Nanobody variants against an archaeal acylphosphatase

The target is an acylphosphatase from Archaea: MQIRAIAIVHGKVQGVGFRAATRALALDLGVKGYVENLSDGTVRVVAEAEEDIMENFLKCIEARELFGKNIVSKMDVTRENATGEFNDFSILR

The starting nanobody, numbered sequentially along its chain: QVQLVESGGGLVQAGGSLRLSCAASGSTFSEYVIGWYRQAPGKQRDFLAVIFILGQAIYADSVKGRFTISRDNAKNTAYLQMNSLKVEDTAVYYCAAIDVIPPPRTYWGQGTQVTVSS

Backbone model:
Amino acid sequence: MQIRAIAIVHGKVQGVGFRAATRALALDLGVKGYVENLSDGTVRVVAEAEEDIMENFLKCIEARELFGKNIVSKMDVTRENATGEFNDFSILR
Amino acid sequence: QVQLVESGGGLVQAGGSLRLSCAASGSTFSEYVIGWYRQAPGKQRDFLAVIFILGQAIYADSVKGRFTISRDNAKNTAYLQMNSLKVEDTAVYYCAAIDVIPPPRTYWGQGTQVTVSS
Repeated sequence: MQIRAIAIVHGKVQGVGFRAATRALALDLGVKGYVENLSDGTVRVVAEAEEDIMENFLKCIEARELFGKNIVSKMDVTRENATGEFNDFSILR
Repeated sequence: QVQLVESGGGLVQAGGSLRLSCAASGSTFSEYVIGWYRQAPGKQRDFLAVIFILGQAIYADSVKGRFTISRDNAKNTAYLQMNSLKVEDTAVYYCAAIDVIPPPRTYWGQGTQVTVSS
């Protein structure tokens, strides 16, 4: 079953390559959606995938090892039904 | 589960080039995200570059344009091509294999010394 997740990612997550890494992971895993910086210093990730793929994706973007240190302090995730509207995974501004 | 061995380090003059290799054994290399890091004496380990499973690469600003990460899954090996080397690039260089299947894990090599002389 396709689901949508909306994650608000907290931490030192802007200006450190986090959006590019999120997109690269999404492509590796077959996840569609987008990632964008928010004005409050957080990052929003909107993703659609099968439920098991989604859980892998969310765990991976939380992982610290990509940059040799922990940059994510928490994630606030809301799950809902997928709309099927995404064809790729984009970085928005 | 995967073992990594770096090689290709050594002494090189500033402005020179060096290619590091990271050979993997014990597990399927193609399933890992591969990263290169370095640590100079008295400093924290720095991120340099990472290459994802489908080939996307991300670089630290300090090495962008000078360093190139690549992978050869048939040989279970990743590479870091380092051009235009500077004295400040002197460090122990480490490769890492990052498992993206939860729980995420990072496997580190033992490191290889790179020394850049002026």

Every structure and binding effect described here is a computed prediction, not an experimental measurement.

1. We begin with I58E, taking the starting nanobody as the reference. I58, in CDR2, rests against A20 and A21 on a target helix. The change is predicted to destabilize the complex greatly, and we keep the reference. No reliable binding arrangement emerges, probably because two alanines offer a charged side chain nothing in return for the water it must shed.

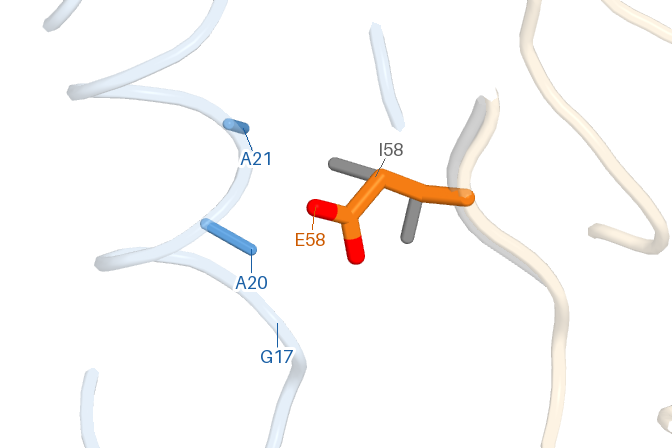
I58E laid onto the reference pose near target G17, A20 and A21, with the old side chain gray, the new one orange and target residues blue. Here and below, any dashes link polar atoms that lie close in one sampled model; a bond that most other predictions lack is treated as absent in the text.

2. Now consider P104V in CDR3, where the proline contacts target A63. This variant is predicted to stabilize the complex and becomes the reference. V104 only grazes target K59 and C60, while the nanobody's framework residue F47 gains contact with target L66. Removing the proline's constraint may let the nanobody settle more comfortably.

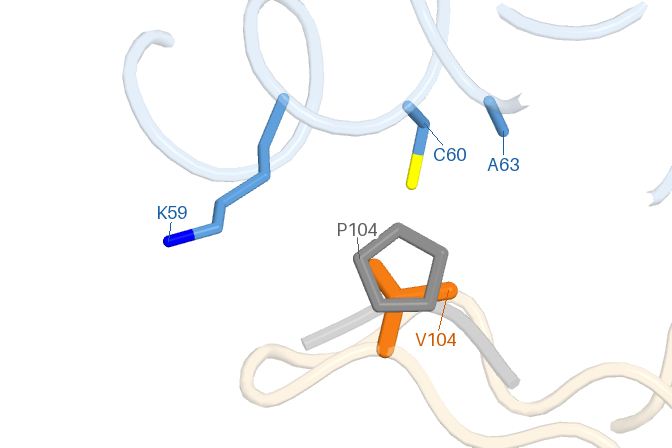
P104V with target K59, C60 and A63.

3. I58D puts aspartate in place of the isoleucine that covers target A20 and A21. A large destabilization is predicted, so the reference stands. As with glutamate, the nanobody cannot be placed with confidence, suggesting that this nonpolar patch rejects an acid of either length.

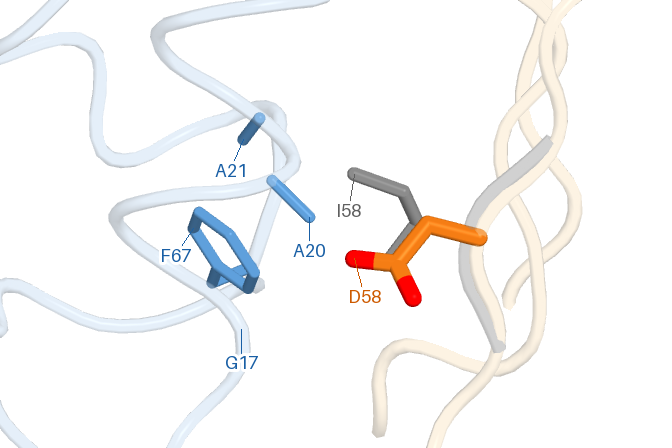
I58D laid onto the reference pose near target G17, A20, A21 and F67.

4. In CDR3, I101 just brushes target N56, and we try I101L. The prediction is a less stable complex, so isoleucine stays. Leucine makes faint contact with target L29 and N56, which does little to explain the loss.

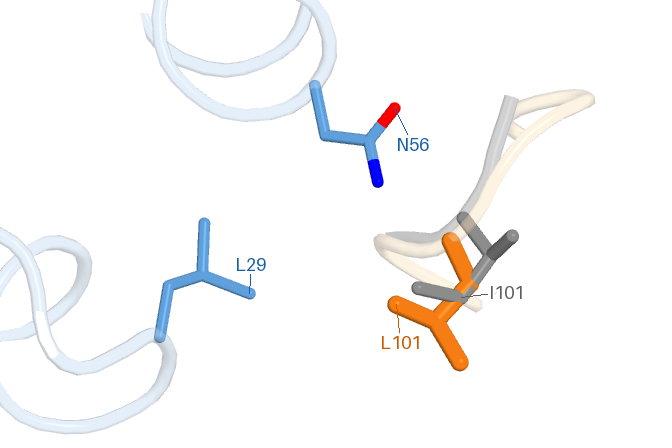
I101L with target L29 and N56.

5. I101V shortens the same isoleucine at the edge of target N56. Predicted stability is about the same, and the change is not carried forward. Valine still skims N56, although nanobody F47 loses target L66. Valine and isoleucine both branch right beside the backbone, unlike leucine, so that shape may matter more here than size.

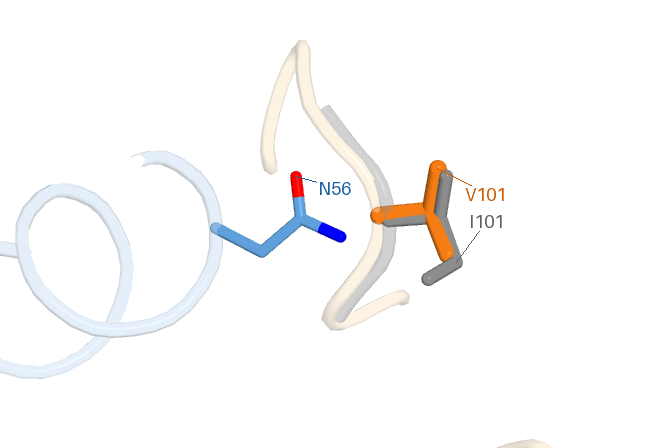
I101V with target N56.

6. Next comes V100I, at a CDR3 valine that lies against target L25 and C60. The change is predicted to stabilize the complex, giving us a new reference that also carries P104V. I100 keeps both contacts, reaches target L29 and forms a backbone hydrogen bond to target N56. The extra carbon likely fills this hydrophobic site more completely.

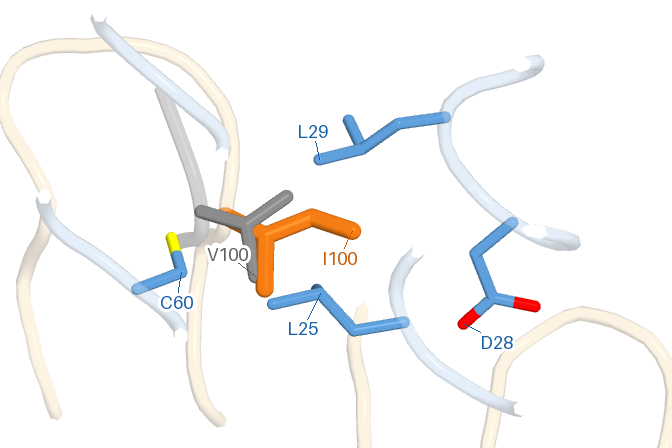
V100I with target L25, D28, L29 and C60.

7. With I100 in place, we return to I101L. The isoleucine at 101 now lightly touches target L29 and N56. Leucine is again predicted to destabilize the complex and is set aside. It has the same faint contacts, and framework Y37 even gains side-chain contact with target E65, so the cause may lie in the loop's conformation.

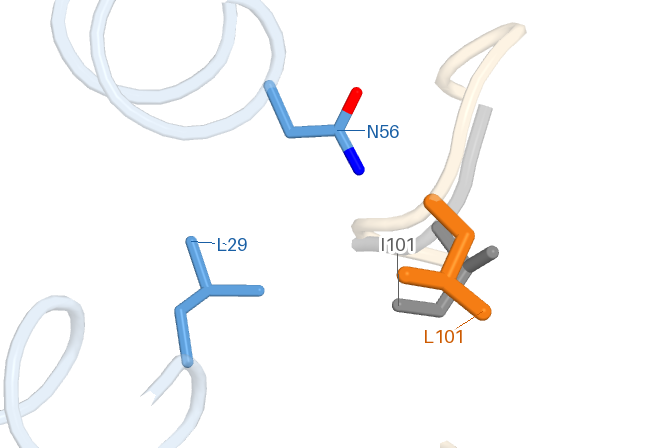
I101L in the I100 background, with target L29 and N56.

8. Over in CDR2, we try L54I. The leucine sits against target L27 and D28, and its backbone hydrogen-bonds to D28. The complex is predicted to be far less stable, and we retain leucine. I54 preserves those interactions, but nanobody Y37 loses both its contact with target L66 and its hydrogen bond to that residue's backbone. Perhaps the altered branching shifts how the nanobody sits.

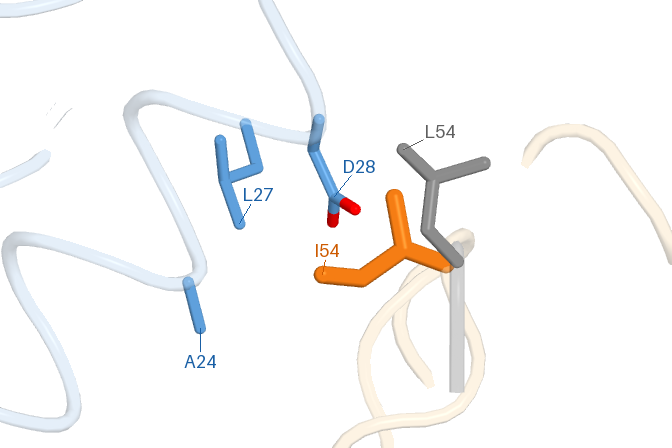
L54I with target A24, L27 and D28.

9. L54E replaces the same leucine, next to target L27 and D28, with an acid. This is predicted to destabilize the complex strongly, leaving the reference as it is. The backbone hydrogen bond survives, but the L27 contact disappears and E54 brings a negative charge close to D28. Repulsion probably adds to the cost of losing leucine's fit.

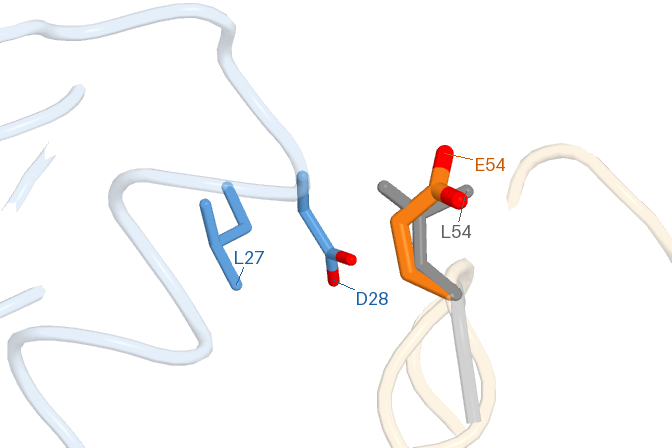
L54E with target L27 and D28.

10. One position earlier in CDR2, I53 contacts target D28 and hydrogen-bonds to it through the backbone. The change is I53R. Predicted stability falls sharply, and the variant is dropped. Arginine forms a salt bridge with D28, yet nanobody positions 53 and 54 both lose their backbone hydrogen bonds to it. The charge pair apparently cannot make up for disturbing the loop's fit.

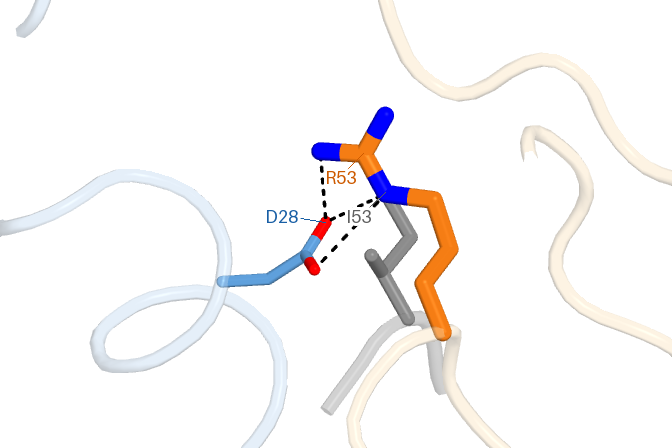
I53R with target D28.

11. F52L alters a CDR2 phenylalanine that spans target A21, A24, L25, D28 and L66. Here a large destabilization is predicted, and F52 remains. The variant has no dependable modelled position on the target. Leucine is hydrophobic too, but it is probably too small to cover the surface that the flat ring bridges.

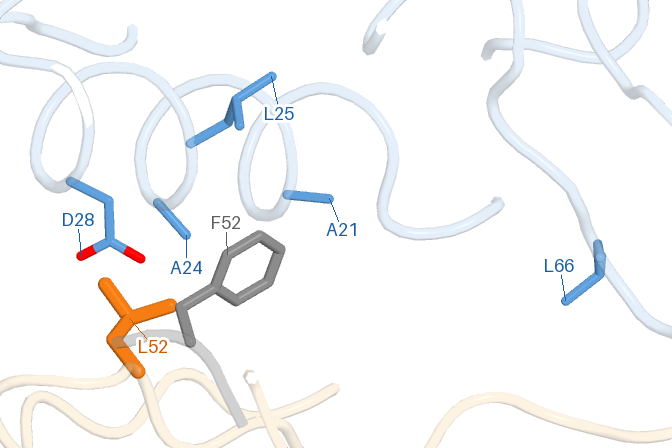
F52L laid onto the reference pose near target A21, A24, L25, D28 and L66.

12. L54Y brings an aromatic ring to the position where leucine meets target L27 and D28. It is predicted to destabilize the complex greatly, so we stay with the reference. Tyrosine keeps both contacts and the backbone hydrogen bond, which leaves the loss unexplained. Taken with isoleucine and glutamate, it suggests that leucine's particular shape matters.

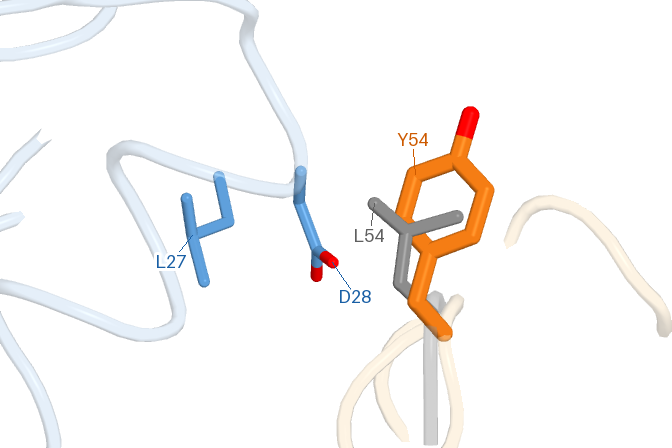
L54Y with target L27 and D28.

13. With I58P we revisit the isoleucine over target A20 and A21. The change is predicted to destabilize the complex, though less severely than the acids, and is not kept. Proline touches both alanines plus target A24, and nanobody D46 gains a salt bridge with target K69. However, nanobody F47 loses target L66, and F52 loses target A21. A nonpolar residue seems easier to accept here, but proline may disturb the neighbouring aromatic contacts.

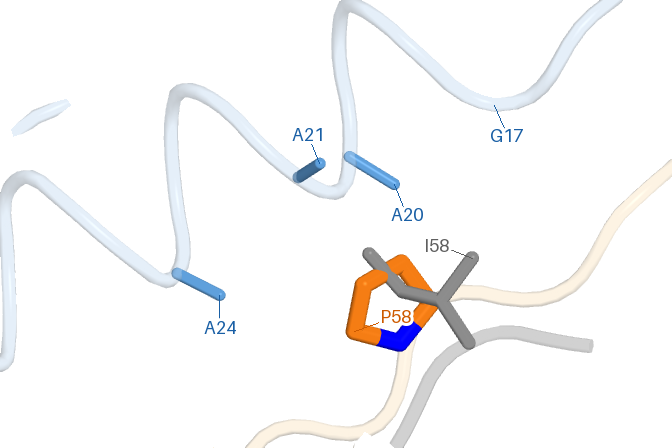
I58P with target G17, A20, A21 and A24.

14. Back in CDR3, P102G removes a proline that leans on target N56. The result is a predicted stabilization, and this variant becomes the reference. The backbones of G102 and I101 now hydrogen-bond to N56, V104 contacts it too, and I100 reaches target D28. Nanobody Y37 gives up its interactions with target L66. Glycine's flexibility and free backbone NH plausibly let the loop close around the asparagine.

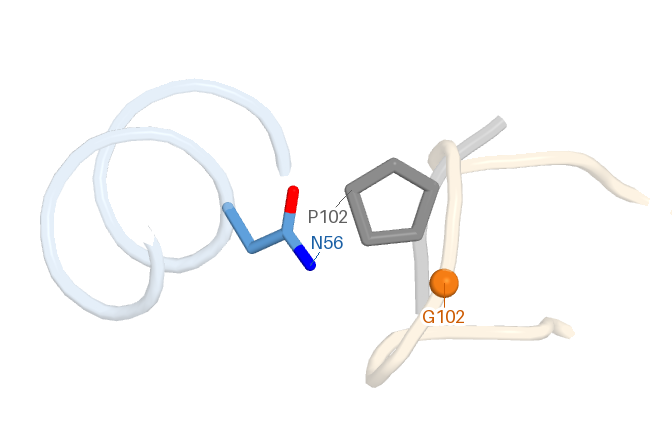
P102G with target N56.

15. We now try I53R in the G102 background, where I53 still touches target D28 and bonds to it through the backbone. The complex is predicted to be less stable, by a smaller margin than before, and isoleucine stays. R53 keeps that bond, adding a salt bridge and a hydrogen bond to the backbone of D28. Elsewhere, nanobody F47 trades target F67 for G68, F52 loses target A21, and L54 loses target L27. Again the salt bridge seems to come at the expense of the surrounding fit.

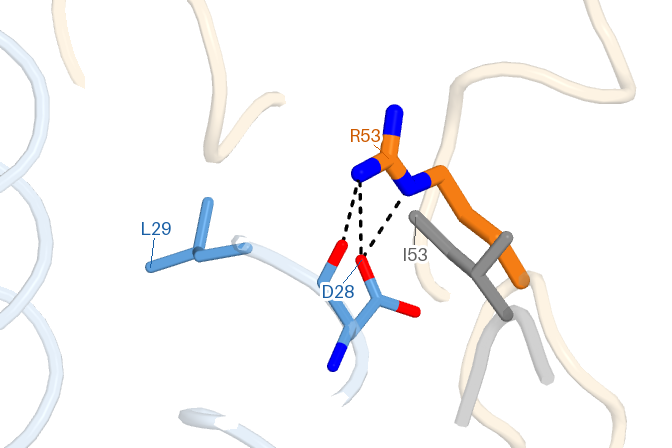
I53R in the G102 background, with target D28 and L29.

16. I100S changes the CDR3 isoleucine that contacts target L25, D28, L29 and C60 and bonds through its backbone to target N56. A large destabilization is predicted, and the reference holds. No trustworthy arrangement of the complex is found. Small, polar serine presumably leaves unfilled the hydrophobic site that valine occupies and isoleucine fills better.

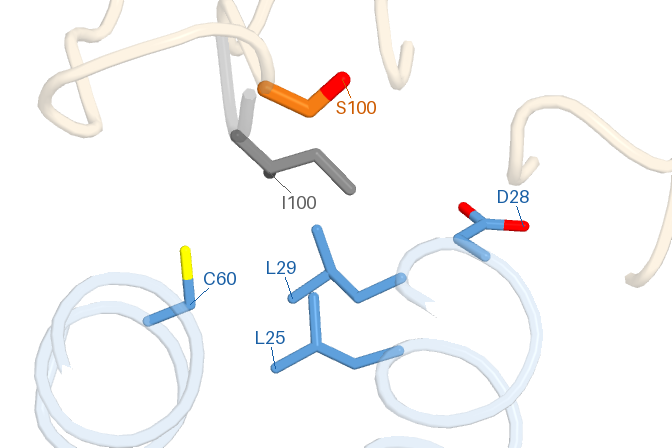
I100S laid onto the reference pose near target L25, D28, L29 and C60.

The best design overall carries P104V, V100I and P102G, all in CDR3. It is predicted to form a far more stable complex than the starting nanobody, with a confidently modelled interface.

Its sequence is: QVQLVESGGGLVQAGGSLRLSCAASGSTFSEYVIGWYRQAPGKQRDFLAVIFILGQAIYADSVKGRFTISRDNAKNTAYLQMNSLKVEDTAVYYCAAIDIIGPVRTYWGQGTQVTVSS

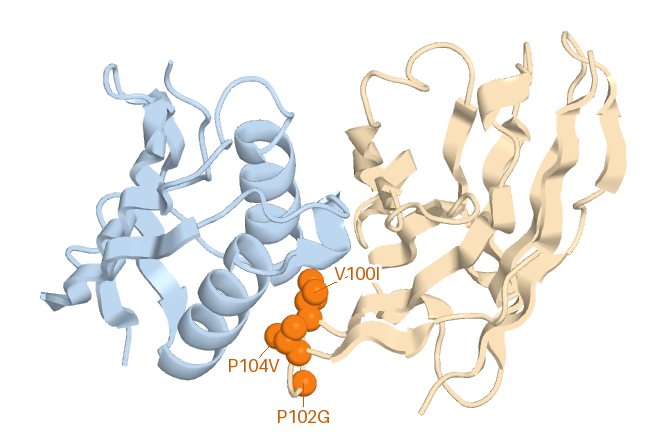
The final complex, with the target pale blue, the nanobody pale orange and the side chains that differ from the start as orange spheres.

So what does this target want? The predictions favor close nonpolar coverage of its helical face. On the nanobody, that means an aromatic F52 across target A21, A24, L25 and L66, isoleucine at 58 over target A20 and A21, leucine at 54 against target L27, and isoleucine at 100 among target L25, L29 and C60. Framework Y37 and F47 meet target E65, L66 and F67, although neither nanobody position was varied.

For the target's polar residues, the predictions favor backbone hydrogen bonds: from nanobody I53 and L54 to D28, and from positions 100 to 102 to N56. Glycine at 102 and valine at 104 are preferred to proline, and 101 suits isoleucine or valine rather than leucine. The changes to avoid, by these predictions, are acids or proline at 58, a smaller side chain at 52, a small polar one at 100, isoleucine, glutamate or tyrosine at 54, and arginine at 53, even though it pairs with target D28.